The binder covers a surface of β-strands and flanking loops, including the C-terminal end, of a PrcB C-terminal domain-containing protein from Flavobacteriales. Every structure and binding outcome described here comes from prediction, and none from measurement.

Target sequence: MNKKHTFYFGFVLTTIIGLQACGTTNEVLDEKPSEVIVEVMDVAFKNVASGNLQGDGAEGINEGGVVINSQEEWTSLMTKMNSVNEAVKEQSIDFNNTTVLAYFDQIRGSGGYTVEFASVSQTSKSIQVQIKRTASDGNDIEIMTQPYSIVFIEKTDKTVVFINQ

Starting design, an 80-residue helical minibinder: QLLRLRAENPAEVAEYQRRFSAFQRQTADAFDADVLRQLAQVNRALSRGDPGALRRFEEAGRRDPRMGEAYRAFQRSVEQ

Predicted structure:
Amino acid sequence: MNKKHTFYFGFVLTTIIGLQACGTTNEVLDEKPSEVIVEVMDVAFKNVASGNLQGDGAEGINEGGVVINSQEEWTSLMTKMNSVNEAVKEQSIDFNNTTVLAYFDQIRGSGGYTVEFASVSQTSKSIQVQIKRTASDGNDIEIMTQPYSIVFIEKTDKTVVFINQ
Amino acid sequence: QLLRLRAENPAEVAEYQRRFSAFQRQTADAFDADVLRQLAQVNRALSRGDPGALRRFEEAGRRDPRMGEAYRAFQRSVEQ
């Protein structure tokens, strides 16, 4: 069940300045900003996999978010992730009903770092993903890691925006 | 004239990162997909502590009116 969050962004600006016409009002310079009502609804997501790549970057996966809407894209990602070590077991996915979202952190100098999906929401135009990063506490093994997280959501053709908290 | 946004130390970068993330959430319907992707790049740079992220955002705004509108909207959000 999706929860609806409405952000009400509006105000009335009554200023003026610099109108050169025969009639002048305080509202002429810039019209008041439109009231923008952004309806935000929670999107259910299912955690599929998370962990750390340990190929010291040889997997060739850049930091950032990835949106996967086809079996070809999914197989390509799985091939990269598993290209050095077996990082994740590839699952069968119904891409008629499912979009996969993945986020990859930068390469870190130790274990103990994580990245996770904190929330997924949608507006009429886009899917908004909040990414939470957790730093090492300093007592972890000094190996090169690249944290990642993968989730499923209901199929979407909306633009997906990944926002680090 | 709107405030020119610059971060001069790590604490300021962190504050701008927090405000920028809130701005993105509040304006999710205001921009087309190309602008949204560029704003995500600004967010990532800020989240890495990059003090040049805001300057590059402003520079992108001078080259592309759509990014310029986003930059001015963010300036307004910071002044509130």
């Amino acid at each position: 069940m999706n929860k609806k969050h409405t952000f009400y962004f509006g105000f009335v600006l009554t200023t003026i300045i610099g109108l050169q016409a025969c009639g002048t009002t305080n509202e002429v310079l810039d019209e008041k900003p439109s009231e923008v009502i952004v309806e935000v609804m929670d999107v259910a997501f299912k955690n599929v996999a998370s962990g750390n790549l340990q190929g010291d970057g040889a997997e060739g996966i850049n930091e950032g978010g990835v949106v996967i809407n086809s079996q070809e894209e999914w197989t390509s990602l799985m091939t990269k992730m598993n290209s050095v070590n077996e990082a994740v077991k590839e699952q069968s996915i119904d891409f008629n009903n499912t979009t996969v979202l993945a986020y990859f952190d930068q390469i870190r100098g130790s274990g103990g770092y994580t990245v996770e999906f904190a929330s997924v929401s949608q507006t009429s135009k886009s899917i908004q993903v909040q990414i939470k990063r957790t730093a090492s506490d300093g007592n972890d093994i000094e190996i090169m890691t690249q944290p990642y997280s993968i989730v499923f959501i209901e199929k979407t053709d909306k633009t997906v925006v990944f926002i680090n908290q | 004239q709107l405030l020119r946004l610059r971060a001069e130390n790590p604490a300021e970068v962190a504050e701008y990162q927090r405000r920028f993330s809130a701005f993105q959430r509040q304006t999710a319907d205001a921009f087309d997909a190309d602008v949204l992707r560029q704003l995500a790049q600004v967010n990532r740079a800020l989240s890495r502590g990059d003090p040049g992220a805001l300057r590059r955002f402003e520079e992108a705004g001078r080259r592309d009116p759509r990014m310029g509108e986003a930059y001015r909207a963010f300036q307004r959000s910071v002044e509130q």

Helices 1 and 2 of the binder meet the target strand that runs from Val161 to Asn164, while the loop between them reaches the target's Thr123 to Lys125. Each trial mutates the reference, the best binder so far.

The first trial, Arg25Leu with Arg44Leu, is favored by the calculation. On helix 1, Arg25 hydrogen-bonds to the target's Gln130, whereas Leu25 lies against Gln128, Gln130 and Ile163. On helix 2, Leu44 settles against the target's Glu63, which the arginine only grazes. Compact nonpolar side chains may fit better here, though either mutation could be responsible. Both enter the reference.

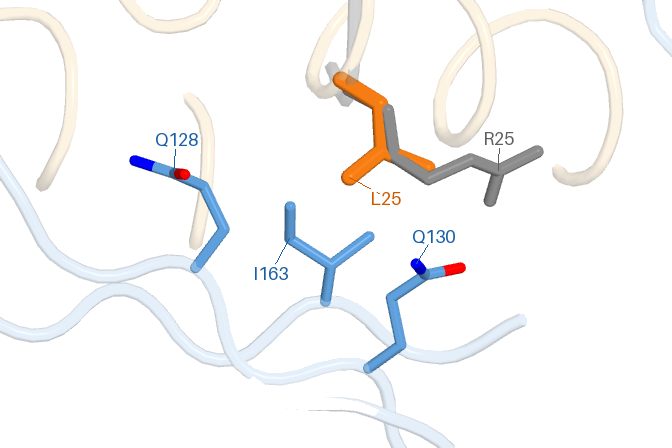
Binder mutation Arg25Leu, old side chain gray and new orange, with target Gln128, Gln130 and Ile163 in blue. Each close-up shows one of several predicted models, with close polar atoms joined by dashes; the text counts only contacts that most of the models share.

Ala40Ser, on helix 2, is predicted to stabilize the complex. Alanine hardly reaches the target, but the serine hydroxyl hydrogen-bonds to the backbone of its Phe162. Binder Ala28 also gains a backbone bond to target Ser126. This lone mutation suggests the value of giving a strand's backbone a small polar partner, and it is kept.

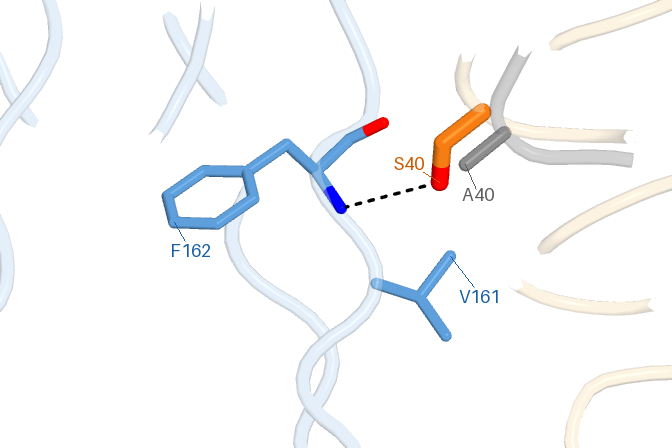
Ala40Ser beside target Val161 and Phe162.

Ser40Ala with Arg48Met is disfavored by the calculation. Returning to alanine removes both bonds just gained, and Met48, on helix 2, only rests against the target's Glu63, where arginine forms a salt bridge. The reversal could explain the result by itself, so we learn little about methionine.

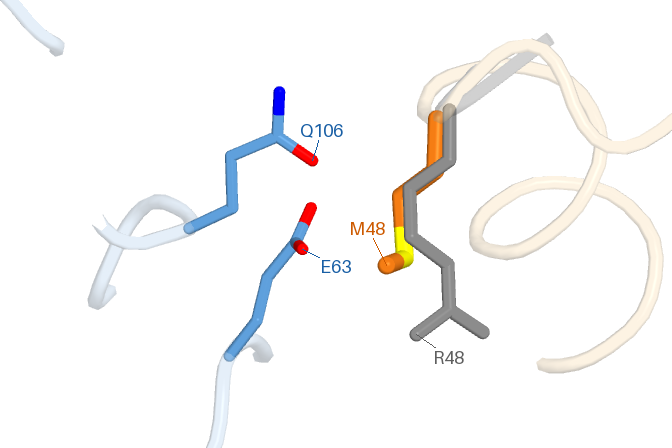
Arg48Met with target Glu63 and Gln106.

Leu25Tyr with Leu44Asn is predicted to destabilize the complex greatly. Tyr25 keeps the leucine's partners and adds the target's Phe7, while Asn44 exchanges packing on Glu63 for hydrogen bonds to the target's Tyr103 and Asn164. However, the binder shifts on the surface, so the new contacts may come at the expense of the overall fit.

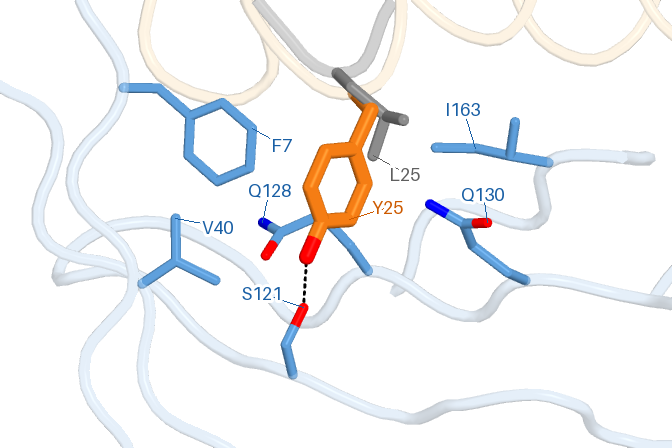
Leu25Tyr among target Phe7, Val40, Ser121, Gln128, Gln130 and Ile163.

The calculation disfavors Ser21Gly with Arg48Thr. Glycine loses the serine's hydrogen bond to the backbone of target Asn164, and its flexibility generally suits helices poorly. Thr48 gives up the salt bridge to target Glu63 and makes only glancing contact. Either loss could matter.

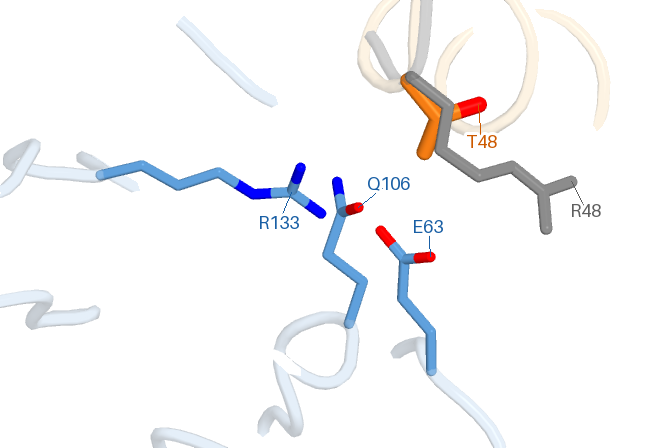
Arg48Thr near target Glu63, Gln106 and Arg133.

Ala30Phe with Leu44Ile leaves the prediction about the same. In the loop, Phe30 reaches the target's Phe9, Val36 and Val38, where alanine has no stable contact. Ile44 meets target Glu63 just as leucine does. The added nonpolar contact may be offset elsewhere, since binder Ala28 loses its bond to target Ser126. The reference stands.

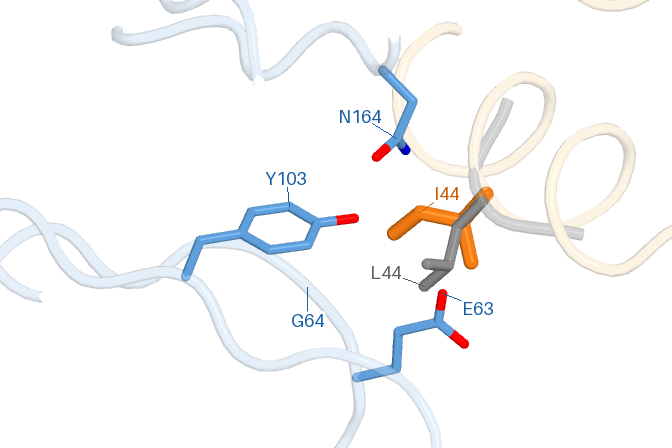
Leu44Ile with target Glu63, Gly64, Tyr103 and Asn164.

Ser77Met makes no appreciable difference to the calculation and is not kept. Neither side chain at this helix 4 position has a lasting contact with the target.

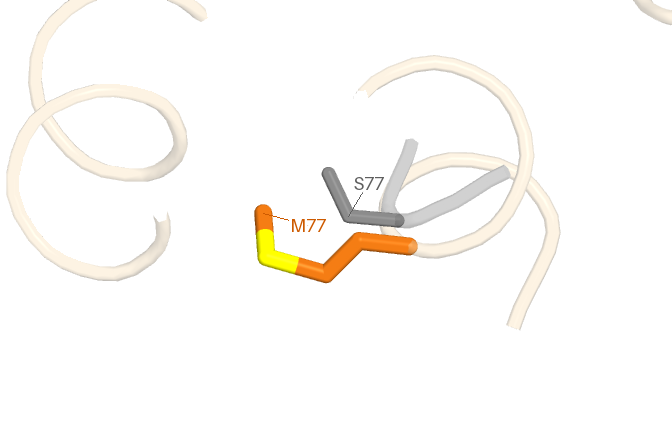
Ser77Met, with no target residue near enough to draw.

Arg37Lys is also neutral in the calculation. On helix 2, lysine preserves the charge and leans on the target's Thr159, which arginine does not steadily touch. Binder Phe31 gains a backbone bond to target Lys125. These additions apparently count for little, and Arg37 stays.

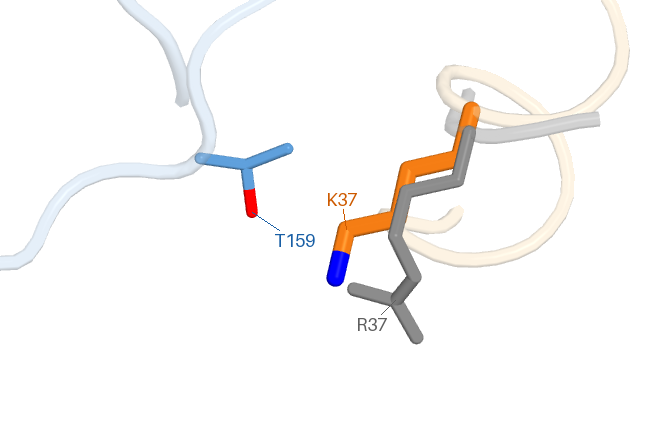
Arg37Lys beside target Thr159.

Leu3Pro with Ser21Thr is favored by the calculation. Threonine retains the serine's bond to the backbone of target Asn164, and its extra methyl group offers nonpolar surface to the target's Ile163. Position 3, in a loop, has no steady target contact before or after. Threonine is thus the more visible explanation, but an indirect effect of proline remains possible. Both are carried forward.

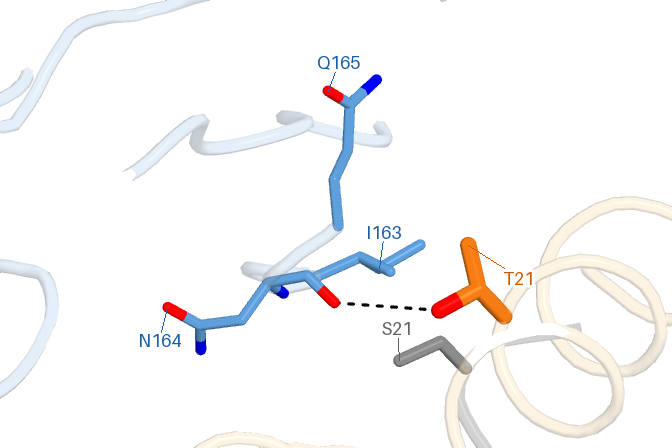
Ser21Thr with target Ile163, Asn164 and Gln165.

Asp29Glu with Leu44Phe is strongly disfavored by the calculation. In the loop, the longer Glu29 preserves the aspartate's hydrogen bonds to the target's Thr123, Ser124 and Lys125 and also reaches Val38. Phe44 leaves target Glu63 for Tyr103, Arg133 and Phe162 through Asn164, while binder Gln17 loses its bond to the backbone of target Gln165. Larger side chains may strain the fit, but the contacts do not clearly explain so large a drop.

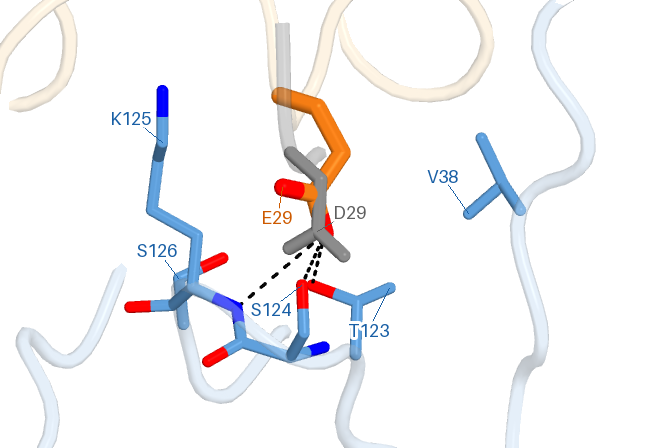
Asp29Glu with target Val38 and Thr123 through Ser126.

Leu25Arg with Ser47Asp is predicted to destabilize the complex severely. Arginine merely brushes the patch that leucine covers. On helix 2, Asp47 keeps the serine's contact with target Asn164, adding a hydrogen bond to it and a salt bridge to target Arg133. Meanwhile, binder Gln17, Thr21 and Asn43 each lose a hydrogen bond to the target's last two residues. The new ion pair apparently cannot repay these losses.

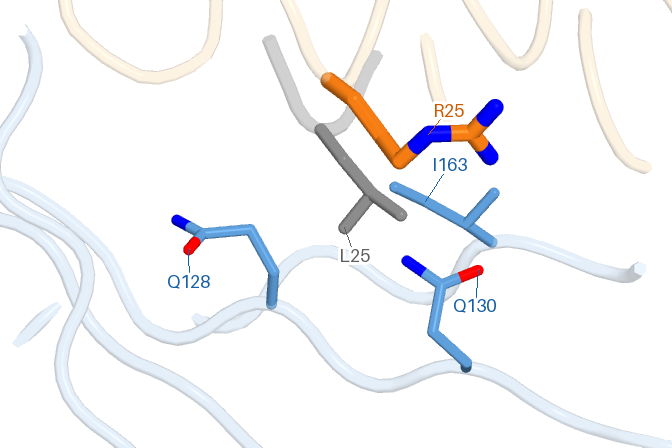
Leu25Arg near target Gln128, Gln130 and Ile163.

Ala28Leu with Leu44Ala is disfavored by the calculation. Leu28 extends the alanine's contact with target Gln128 to Phe9 and Thr123, but its binder neighbors suffer: Leu25 leaves Gln128, and Asp29 loses a bond to the backbone of target Lys125. Ala44 is too short to reach target Glu63. Crowding at one site or a gap at the other could be the cause.

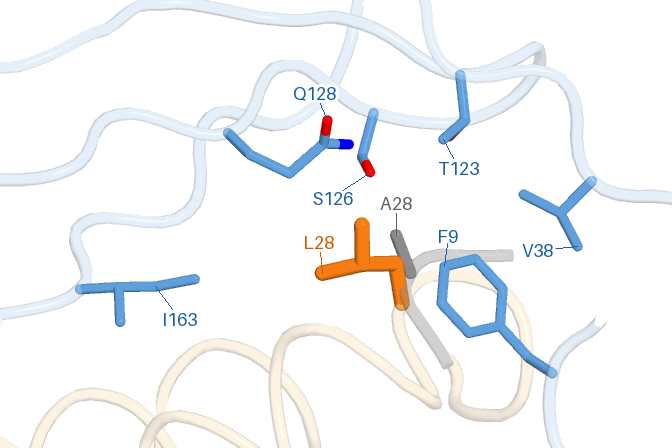
Ala28Leu among target Phe9, Val38, Thr123, Ser126, Gln128 and Ile163.

Gln17Leu with Arg48Glu is predicted to stabilize the complex. On helix 1, Leu17 lies against the target's Gln165, replacing glutamine's hydrogen bonds to the backbone there. Reversing the charge at 48 trades the salt bridge with target Glu63 for one with Arg133, plus a hydrogen bond to Gln106. These gains seem to outweigh the like charge of Glu63 nearby and the loss of several contacts, including binder Thr21's bond to target Asn164. Both mutations join the reference, with their shares unresolved.

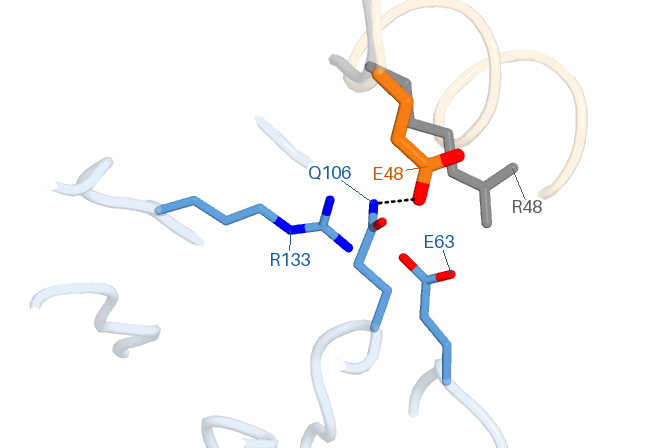
Arg48Glu with target Glu63, Gln106 and Arg133.

The calculation disfavors Gln26Asn with Glu48Ile. On helix 1, Asn26 touches the target's Phe9, where glutamine only skims Val38. Isoleucine cannot maintain the glutamate's bonds to target Gln106 and Arg133, and binder Asp29 rearranges its contacts. The lost polar interactions are a plausible cause, though not an isolated one.

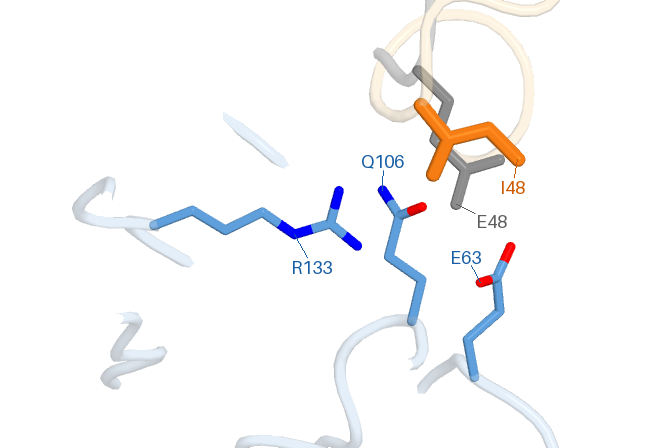
Glu48Ile near target Glu63, Gln106 and Arg133.

Thr21Asn with Glu48Thr leaves predicted stability essentially unchanged. Asn21 stays against the target's Ile163 and restores the bond to the backbone of Asn164. Thr48 gives up the bonds to target Gln106 and Arg133, but also removes the like charge beside Glu63. The effects may cancel, so the salt bridge appears replaceable. Neither mutation is kept.

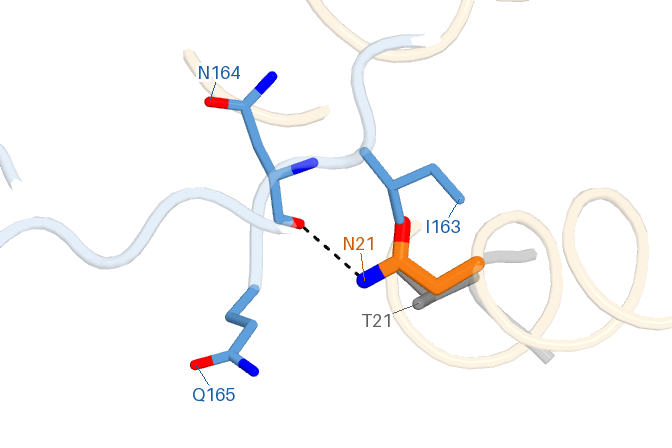
Thr21Asn with target Ile163, Asn164 and Gln165.

The best design carries Leu3Pro, Gln17Leu, Ser21Thr, Arg25Leu, Ala40Ser, Arg44Leu and Arg48Glu. The calculation favors it far above the start and is confident in its interface.

Final design: QLPRLRAENPAEVAEYLRRFTAFQLQTADAFDADVLRQLSQVNLALSEGDPGALRRFEEAGRRDPRMGEAYRAFQRSVEQ

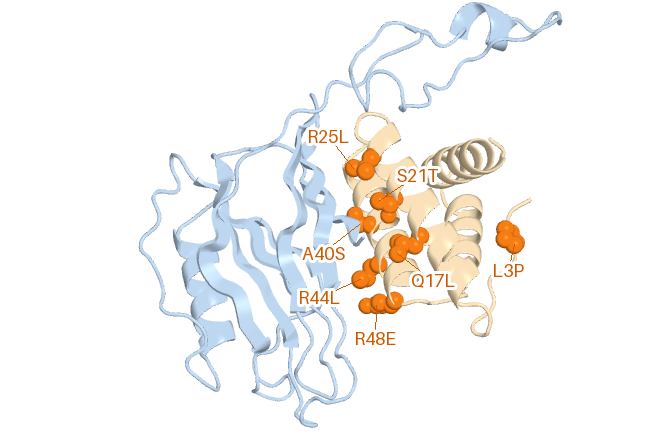
The final complex, target pale blue and binder pale orange, with mutated side chains as orange spheres.

The predictions favor a binder that grips the target's C-terminal strand with modestly sized side chains. Along helix 1, Leu17 covers the target's Gln165, while Thr21, Gln24 and Leu25 gather around its Ile163. Position 21 appears to suit a small polar residue. Along helix 2, Leu36 covers the target's Val161, Asn43 and Ser47 hold its Asn164, and Ser40, the one gain traced to a single mutation, bonds to its Phe162 backbone. Position 44 seems to prefer leucine or isoleucine against target Glu63. Glu48 pairs with target Arg133 and Gln106, although threonine serves comparably when accompanied by Asn21. In the loop, Ala28 and Asp29 anchor the target's Thr123 to Ser126.

The predictions argue against alanine at binder position 40 and, more tentatively because these mutations come in pairs, against glycine at 21, arginine or tyrosine at 25, longer side chains at 28 and 29, and alanine, asparagine or phenylalanine at 44. Added contacts are best treated with caution when they shift the binder or cost it existing bonds.